Nanobody designs against an EFTu-like domain protein

The target is translation elongation factor EFTu-like domain-containing protein.

Target sequence: MAEEQEGQQIGVVSNFFDHVSVAAVKLEGDLKVGDTVRFVGGETDFEQKIESMQIQHDKVEEAKAGDEIGVKVSDKVRKGYKVYKVE

Starting nanobody, numbered sequentially along the chain: EVQLVESGGGLVQPGRSLTLSCAASGFTRGILAATWYRQAPGKQRELVAFIAYEYTAYADSVKGRFTISRDNAKNSIYLQMNSLRPEDTALYYCAAQPYSSSGDDDNREYWGQGTQVTVSS

Nothing here was measured in an experiment; the structures and binding effects are all computational predictions.

1. Is the nanobody a worse binder after editing tyrosine 53 to threonine, tyrosine 55 to glutamine, aspartate 104 to tyrosine and asparagine 107 to glutamate? Result: Yes, it is predicted to bind far worse. Originally, the two CDR2 tyrosines cover target residues including Phe17, Val20 and Val22, while the binder's Asp104 pairs with target Lys79. No reliable pose emerges, but small polar groups probably cover that hydrophobic surface poorly. The starting nanobody remains the parent sequence, which changes only when a design improves on it.

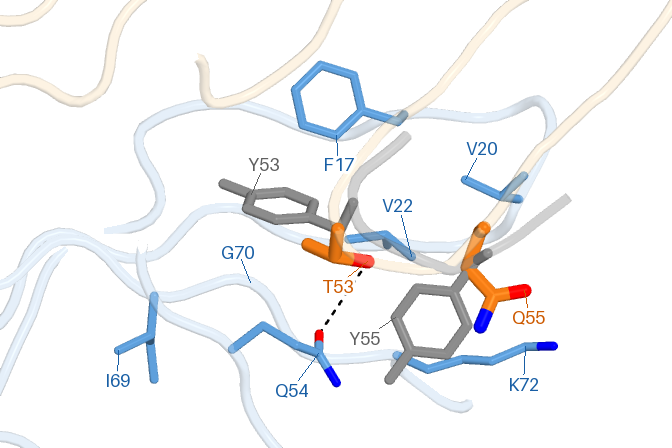
Tyrosine 53 to threonine and tyrosine 55 to glutamine, with old side chains gray, new ones orange, and target residues including Phe17, Val20 and Val22 blue. Only one of the repeated predictions is pictured each time, with dashes for its possible hydrogen bonds; the discussion ignores those that don't recur across predictions.

2. Is binding lost with arginine 29 to isoleucine, glutamate 54 to aspartate, tyrosine 55 to aspartate and tyrosine 99 to phenylalanine? Result: No, predicted binding is about the same. The binder's shorter Asp54 loses a salt bridge to target Lys59, while its Asp55 gains one to target Lys72 and still meets target Val20 and Val22. These changes may offset each other. The edits are not kept.

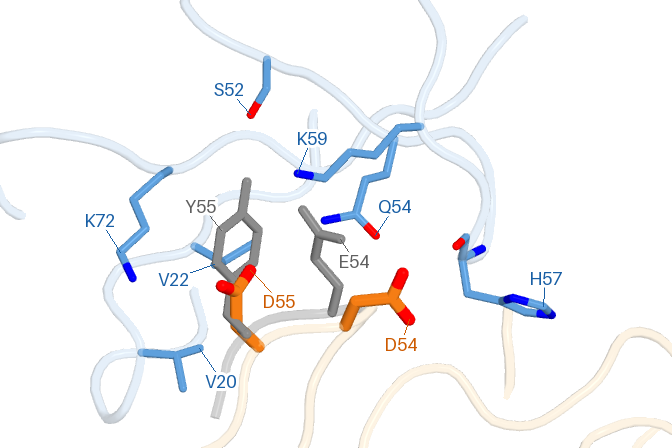
Tyrosine 55 to aspartate and glutamate 54 to aspartate, near target Val20, Val22, Lys59 and Lys72.

3. Does editing tyrosine 53 to tryptophan and asparagine 107 to glutamine raise, lower or preserve binding? Result: It lowers predicted binding. The larger ring keeps the tyrosine's partners and adds target Ala24 and Ile69, and the binder's Gln107 hydrogen-bonds to target Asn15. These added contacts do not explain the decline.

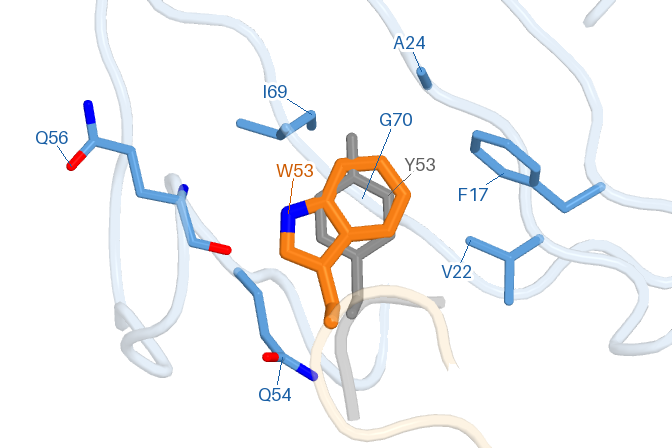
Tyrosine 53 to tryptophan, among target Phe17, Val22, Ala24 and Ile69.

4. Does affinity go up or down with leucine 32 to lysine, alanine 33 to leucine, threonine 56 to arginine and aspartate 104 to threonine? Result: Far down, in the prediction. In the parent sequence, CDR1 residues Leu32 and Ala33 rest against target Phe17. Charge and extra bulk may be unwelcome beside that ring, although there is no dependable pose to check.

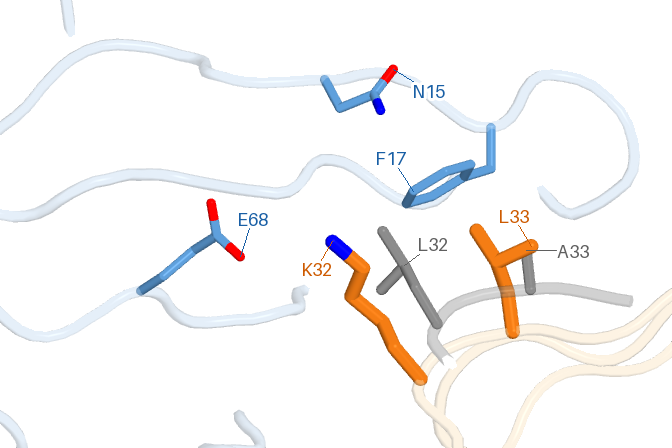
Alanine 33 to leucine and leucine 32 to lysine, near target Asn15, Phe17 and Glu68.

5. What is the likely effect of tyrosine 55 to valine and aspartate 104 to threonine? Result: Likely a loss in binding, as modelled. The binder gives up a ring lying against target Val20, Val22 and Lys72, along with an acid paired with target Lys79. The new pose is uncertain, so the lost ring surface and lost charge are only plausible causes.

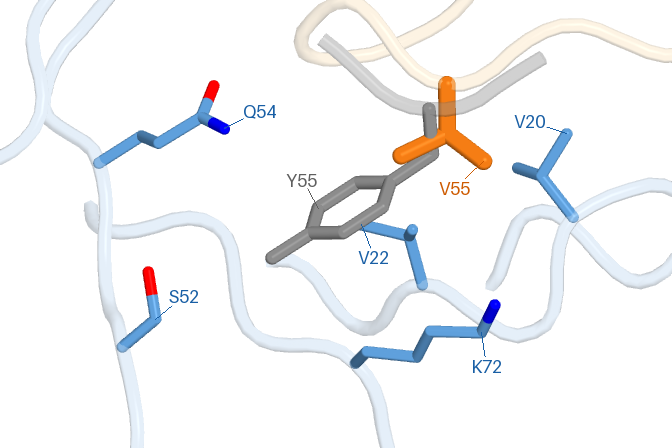
Tyrosine 55 to valine, beside target Val20, Val22 and Lys72.

6. Does the nanobody bind worse than the parent sequence after tyrosine 55 to tryptophan and tyrosine 99 to phenylalanine? Result: No, it is predicted to bind better. The binder's Trp55 retains target Val20, Val22 and Lys72 and reaches target Gly70, where the lack of a side chain leaves room for a broad ring. In CDR3, Phe99 meets target His57 as well as Gln56. Since Phe99 also appears in design 2 without a gain, tryptophan may matter more, but neither edit is tested alone. Both enter the parent sequence.

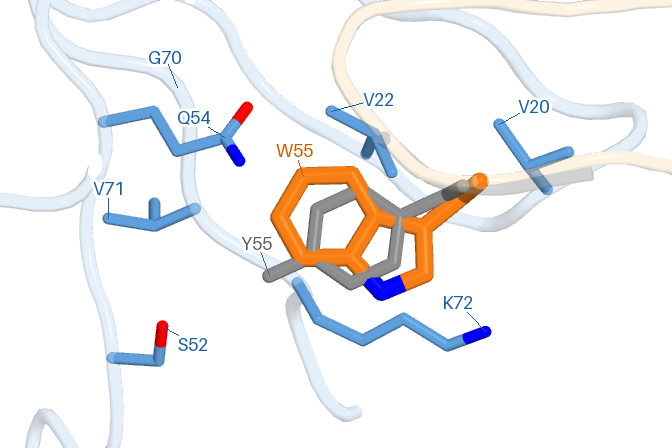
Tyrosine 55 to tryptophan, beside target Val20, Val22, Gly70 and Lys72.

7. Is binding lost with leucine 32 to tryptophan, tyrosine 53 to lysine, threonine 56 to phenylalanine and phenylalanine 99 to glutamine? Result: Yes, predicted binding declines sharply. The binder's Tyr53 lies over target Val22, Gln54, Gln56 and Gly70, and its Phe99 against target Gln56 and His57. Flexible polar chains may replace these rings poorly, though the design cannot be placed with confidence.

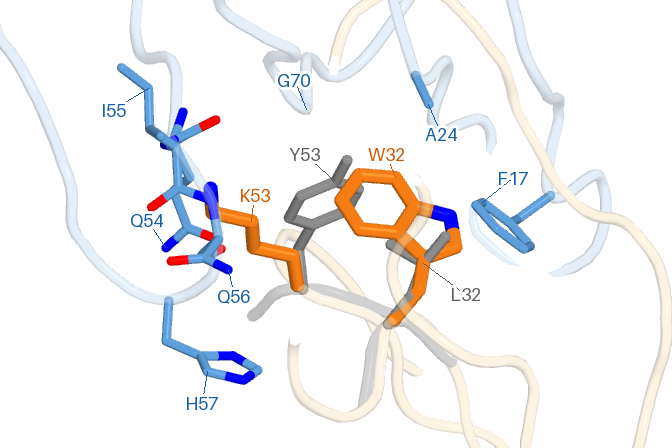
Tyrosine 53 to lysine and leucine 32 to tryptophan, laid onto the parent's pose near target Phe17, Gln54 and Gln56.

8. Does editing aspartate 105 to tyrosine and asparagine 107 to serine raise, lower or preserve binding? Result: It lowers computed binding. The binder's Asp105 only grazes target Lys79, and its replacement settles against target Ser14. Meanwhile, the shorter Ser107 in CDR3 loses the asparagine's hydrogen bond to the backbone of target Ser14. The new packing may not repay that loss.

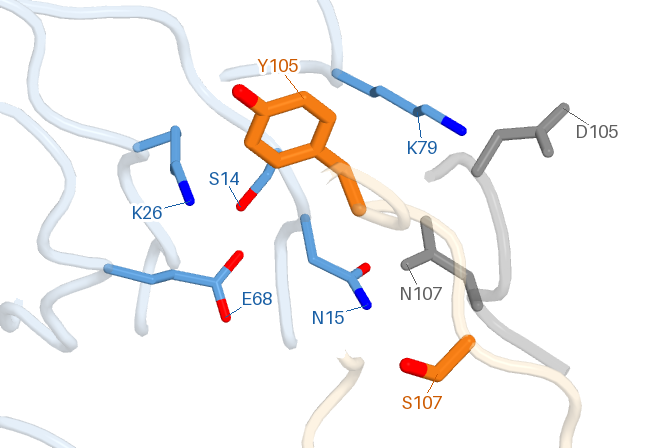
Asparagine 107 to serine and aspartate 105 to tyrosine, near target Ser14, Asn15 and Lys79.

9. Do glycine 30 to serine and aspartate 105 to glycine push affinity up or down? Result: Neither direction, the prediction suggests. The binder's Ser30 gains a hydrogen bond to target His57, its Gly105 makes only glancing contact, and its Asn107 loses the bond to target Ser14. The exchange may be roughly even, and the parent sequence stays.

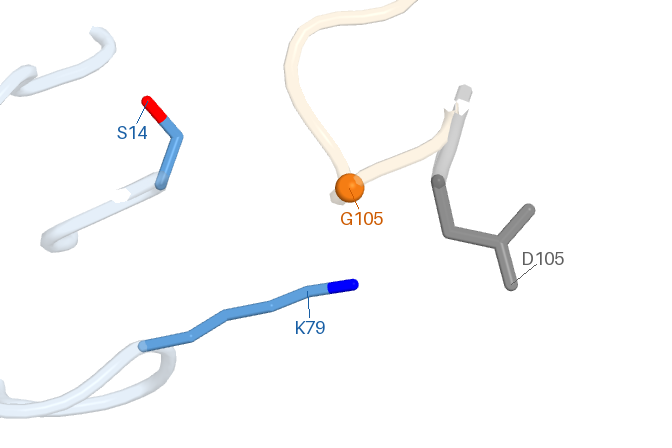
Aspartate 105 to glycine, near target Ser14 and Lys79.

10. What is the likely effect of isoleucine 31 to arginine and alanine 33 to serine? Result: A loss in binding is expected. Where isoleucine brushes target His57, arginine reaches target Gln56 and forms a salt bridge with target Glu68. The binder's Ser33 still touches target Phe17, but its Leu32 leaves that ring, and its Phe99 moves there from target Gln56 and His57. This rearrangement may cost more than the salt bridge supplies.

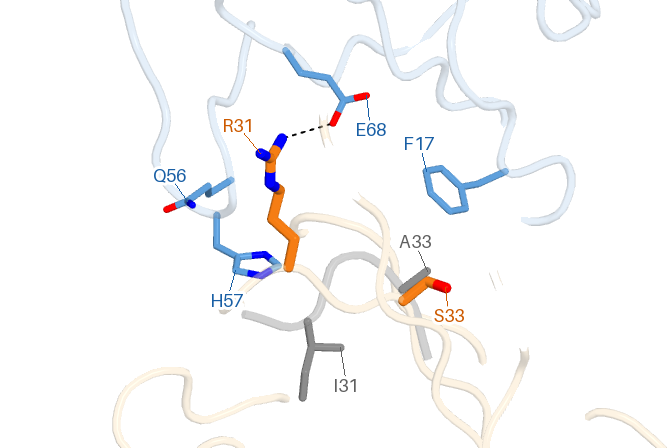
Isoleucine 31 to arginine and alanine 33 to serine, near target Phe17, Gln56, His57 and Glu68.

11. Is the nanobody a worse binder after phenylalanine 50 to serine and serine 100 to arginine? Result: No, it is modelled to bind better. The binder's Phe50 touches target Phe17, His19 and Val20, whereas serine keeps only the histidine. In CDR3, Ser100 has no lasting partner, but Arg100 forms a salt bridge with target Glu68, despite the like charge of target Lys79 nearby. That pairing may drive the gain, or the smaller serine may let CDR2 settle differently. Both edits are carried forward.

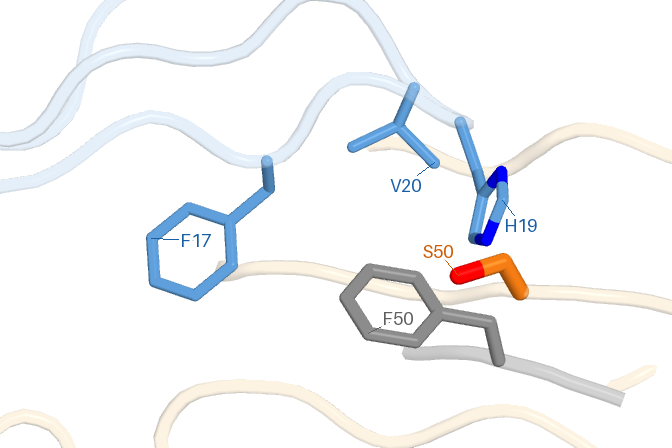
Phenylalanine 50 to serine, beside target Phe17, His19 and Val20.

12. Is binding lost with alanine 33 to valine, tyrosine 53 to aspartate, glutamate 54 to histidine and arginine 100 to tyrosine? Result: Yes, predicted binding falls steeply. The pose shifts, and binder position 53 loses target Val22 and Gly70. The salt bridges from binder Glu54 to target Lys59 and from binder Arg100 to target Glu68 also disappear. Removing ring packing and charge pairs together probably undermines the fit.

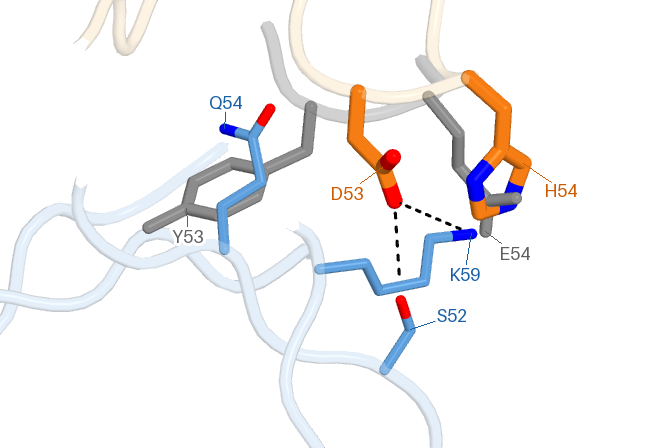
Tyrosine 53 to aspartate and glutamate 54 to histidine, with the old binder laid onto the new pose near target Ser52, Gln54 and Lys59.

13. Does editing glycine 30 to glutamate and aspartate 105 to asparagine raise, lower or preserve binding? Result: It roughly preserves predicted binding. The binder's Glu30 makes fuller contact with target His57 than glycine does. Its Asn105 keeps the backbone hydrogen bond to target Lys79, a bond that needs no acidic side chain. Other contacts come and go with little apparent net effect, and neither edit is kept.

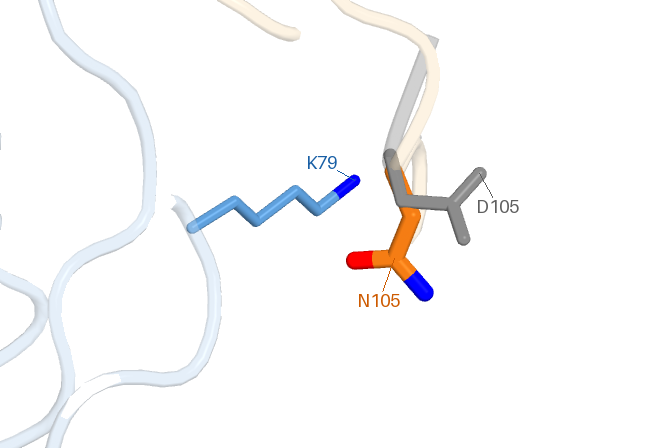
Aspartate 105 to asparagine, beside target Lys79.

14. Does affinity go up or down with tyrosine 53 to asparagine, glutamate 54 to methionine, threonine 56 to aspartate and aspartate 105 to glutamate? Result: Down, by a large predicted margin. No trustworthy pose is found. Methionine cannot reproduce the glutamate's hydrogen bond to target Ser52 or its salt bridge to target Lys59, and asparagine offers target Val22 less surface than tyrosine does. Either loss could contribute.

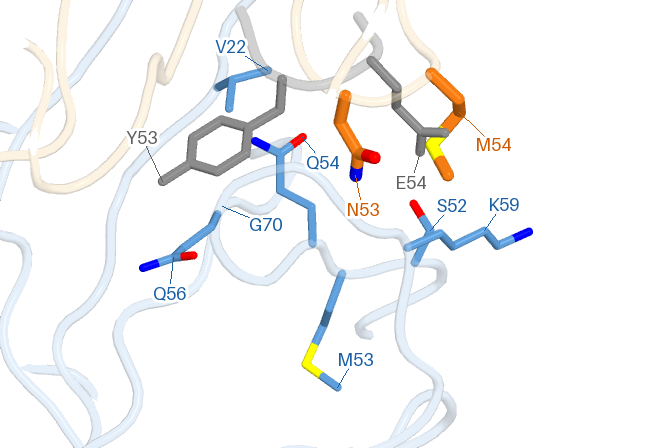
Tyrosine 53 to asparagine and glutamate 54 to methionine, near target Val22, Ser52, Gln54 and Lys59.

15. What is the likely effect of arginine 29 to phenylalanine, leucine 32 to alanine, threonine 56 to isoleucine and serine 101 to alanine? Result: Likely a gain in binding, as computed. The edited residues' own contacts do not explain it: binder position 29 loses a backbone hydrogen bond to target Gln56, position 32 nearly leaves target Phe17, and the other two still make little or no contact. Elsewhere, binder Thr35 and Tyr37 now meet target His19, and binder Tyr53 regains target Phe17, perhaps reflecting a snugger overall fit. All four edits join the parent sequence.

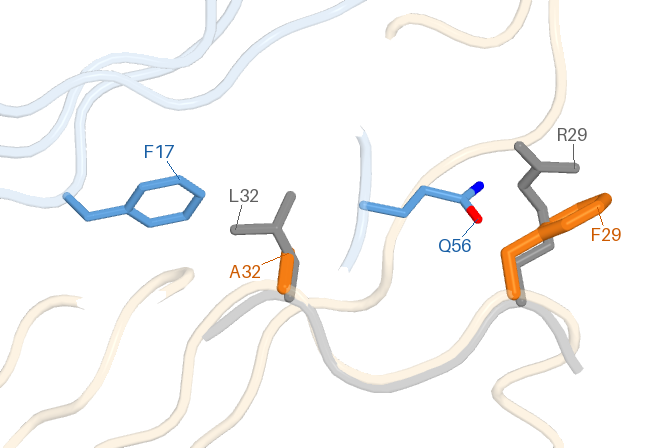
Arginine 29 to phenylalanine and leucine 32 to alanine, near target Phe17 and Gln56.

16. Does the nanobody bind worse after alanine 52 to valine, tyrosine 53 to phenylalanine, arginine 100 to glycine and asparagine 107 to aspartate? Result: Yes, it is predicted to bind far worse. The binder's Val52 and Phe53 remain well packed, but its Gly100 replaces the salt bridge to target Glu68 with a backbone hydrogen bond. Its Asp107 trades hydrogen bonds to target Ser14 and Asn15 for a salt bridge to target Lys79, and its Thr35 and Tyr37 leave target His19. The losses may add up.

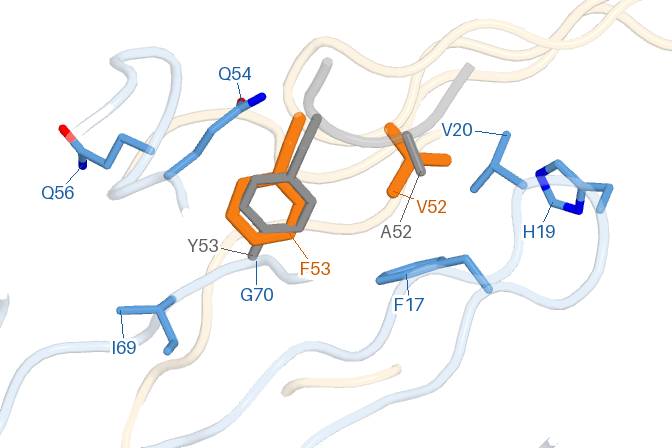
Tyrosine 53 to phenylalanine and alanine 52 to valine, near target Phe17, His19, Val20 and Gln54.

17. Is binding lost with alanine 52 to valine and phenylalanine 99 to tyrosine? Result: Yes, modelled binding declines. Both positions keep their partners, with valine adding target Val20 and tyrosine hydrogen-bonding to the backbone of target Gln56. However, binder Thr35, Tyr37 and Ser50 all lose target His19. Design 16 shows a similar retreat, suggesting that the branched valine props this face away from the target.

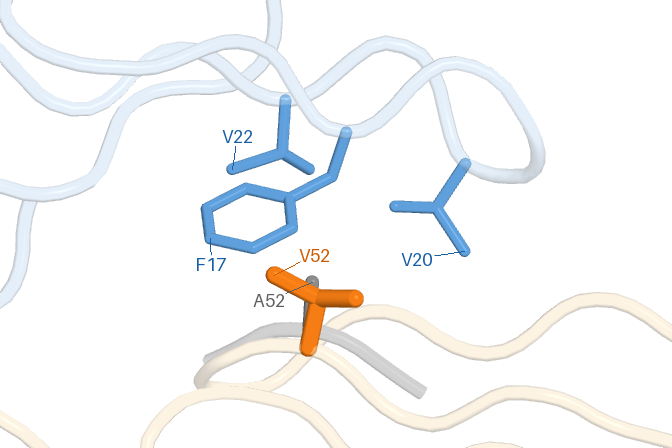
Alanine 52 to valine, beside target Phe17, Val20 and Val22.

18. Does editing isoleucine 31 to serine, alanine 52 to tryptophan, tryptophan 55 to methionine and arginine 100 to tyrosine raise, lower or preserve binding? Result: It greatly lowers predicted binding. The design puts bulk where alanine fits against target Phe17 and Val22, removes the ring lying along target Gly70 to Lys72, and takes away the charge paired with target Glu68. Any of these could be responsible, and no convincing pose separates them.

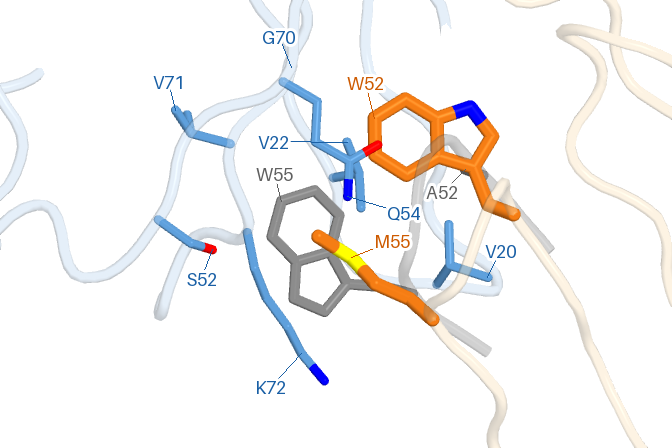
Tryptophan 55 to methionine and alanine 52 to tryptophan, near target Val20, Val22, Gly70 and Lys72.

19. Do tyrosine 53 to phenylalanine and tryptophan 55 to serine push affinity up or down? Result: Strongly down, by prediction. The binder's Phe53 keeps the tyrosine's partners except target Gln56. Serine touches only target Val20, whereas tryptophan spans target Val22, Ser52, Gly70, Val71 and Lys72. That lost coverage seems the likelier cause, though the missing tyrosine hydroxyl may matter too, and CDR3 also loses hydrogen bonds to target Ser14 and Asn15.

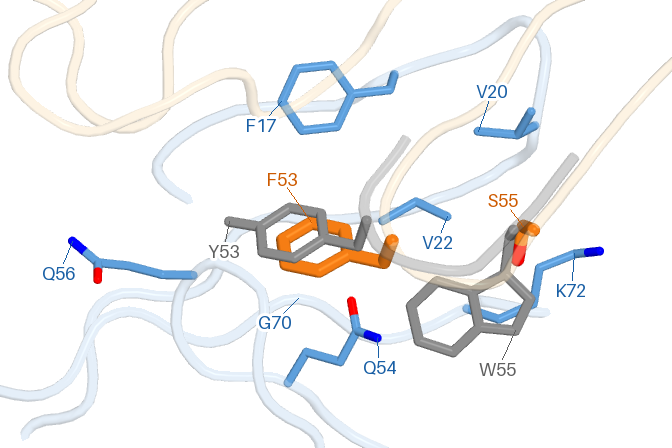
Tyrosine 53 to phenylalanine and tryptophan 55 to serine, near target Phe17, Val22, Gly70 and Lys72.

Design 15 is the best overall. It combines its own edits with those of designs 6 and 11, has a confidently modelled interface, and is predicted to bind far better than the starting nanobody.

Final sequence: EVQLVESGGGLVQPGRSLTLSCAASGFTFGIAAATWYRQAPGKQRELVASIAYEWIAYADSVKGRFTISRDNAKNSIYLQMNSLRPEDTALYYCAAQPFRASGDDDNREYWGQGTQVTVSS

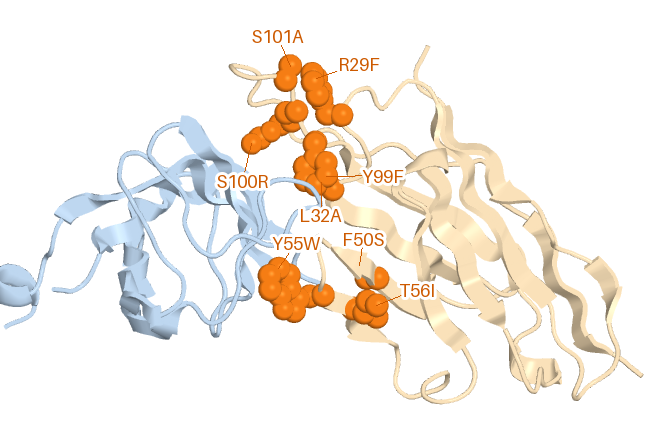
The whole final complex, with the target pale blue, the binder pale orange, and side chains that differ from the start as orange spheres.

What does this target want from a binder? Because every design combines edits, the preferences at single positions are inferences. The predictions favor two CDR2 aromatics, Tyr53 and Trp55, spread over the target strands around Val22 and Gly70. Every design that replaces the binder's Tyr53 fares worse, even with another aromatic. Position 55 seems more adaptable, since an aspartate paired with target Lys72 is tolerated in place of the original tyrosine. Between the rings, the binder's Glu54 engages target Ser52, Gln54 and Lys59, and a shorter acid is also tolerated there.

Around target Phe17 and His19, the predictions favor small binder residues: Ala32, Ala33, Ser50 and Ala52. These may let the binder's Thr35 and Tyr37 come close to the histidine. In CDR3, they favor Phe99 against target Gln56 and His57, a positive Arg100 facing target Glu68, and the Asn107 amide bonding to target Ser14 and Asn15. The unedited framework residues Arg70 and Asn72 also hold target His57, while binder positions 30 and 105 accept some variation.

The predictions argue against enlarging binder positions 33 or 52, putting a smaller uncharged side chain at 55, or removing the charges at 54 and 100. They also warn against judging an edit by its own new contacts, since a local gain can come with a poorer fit across the rest of the interface.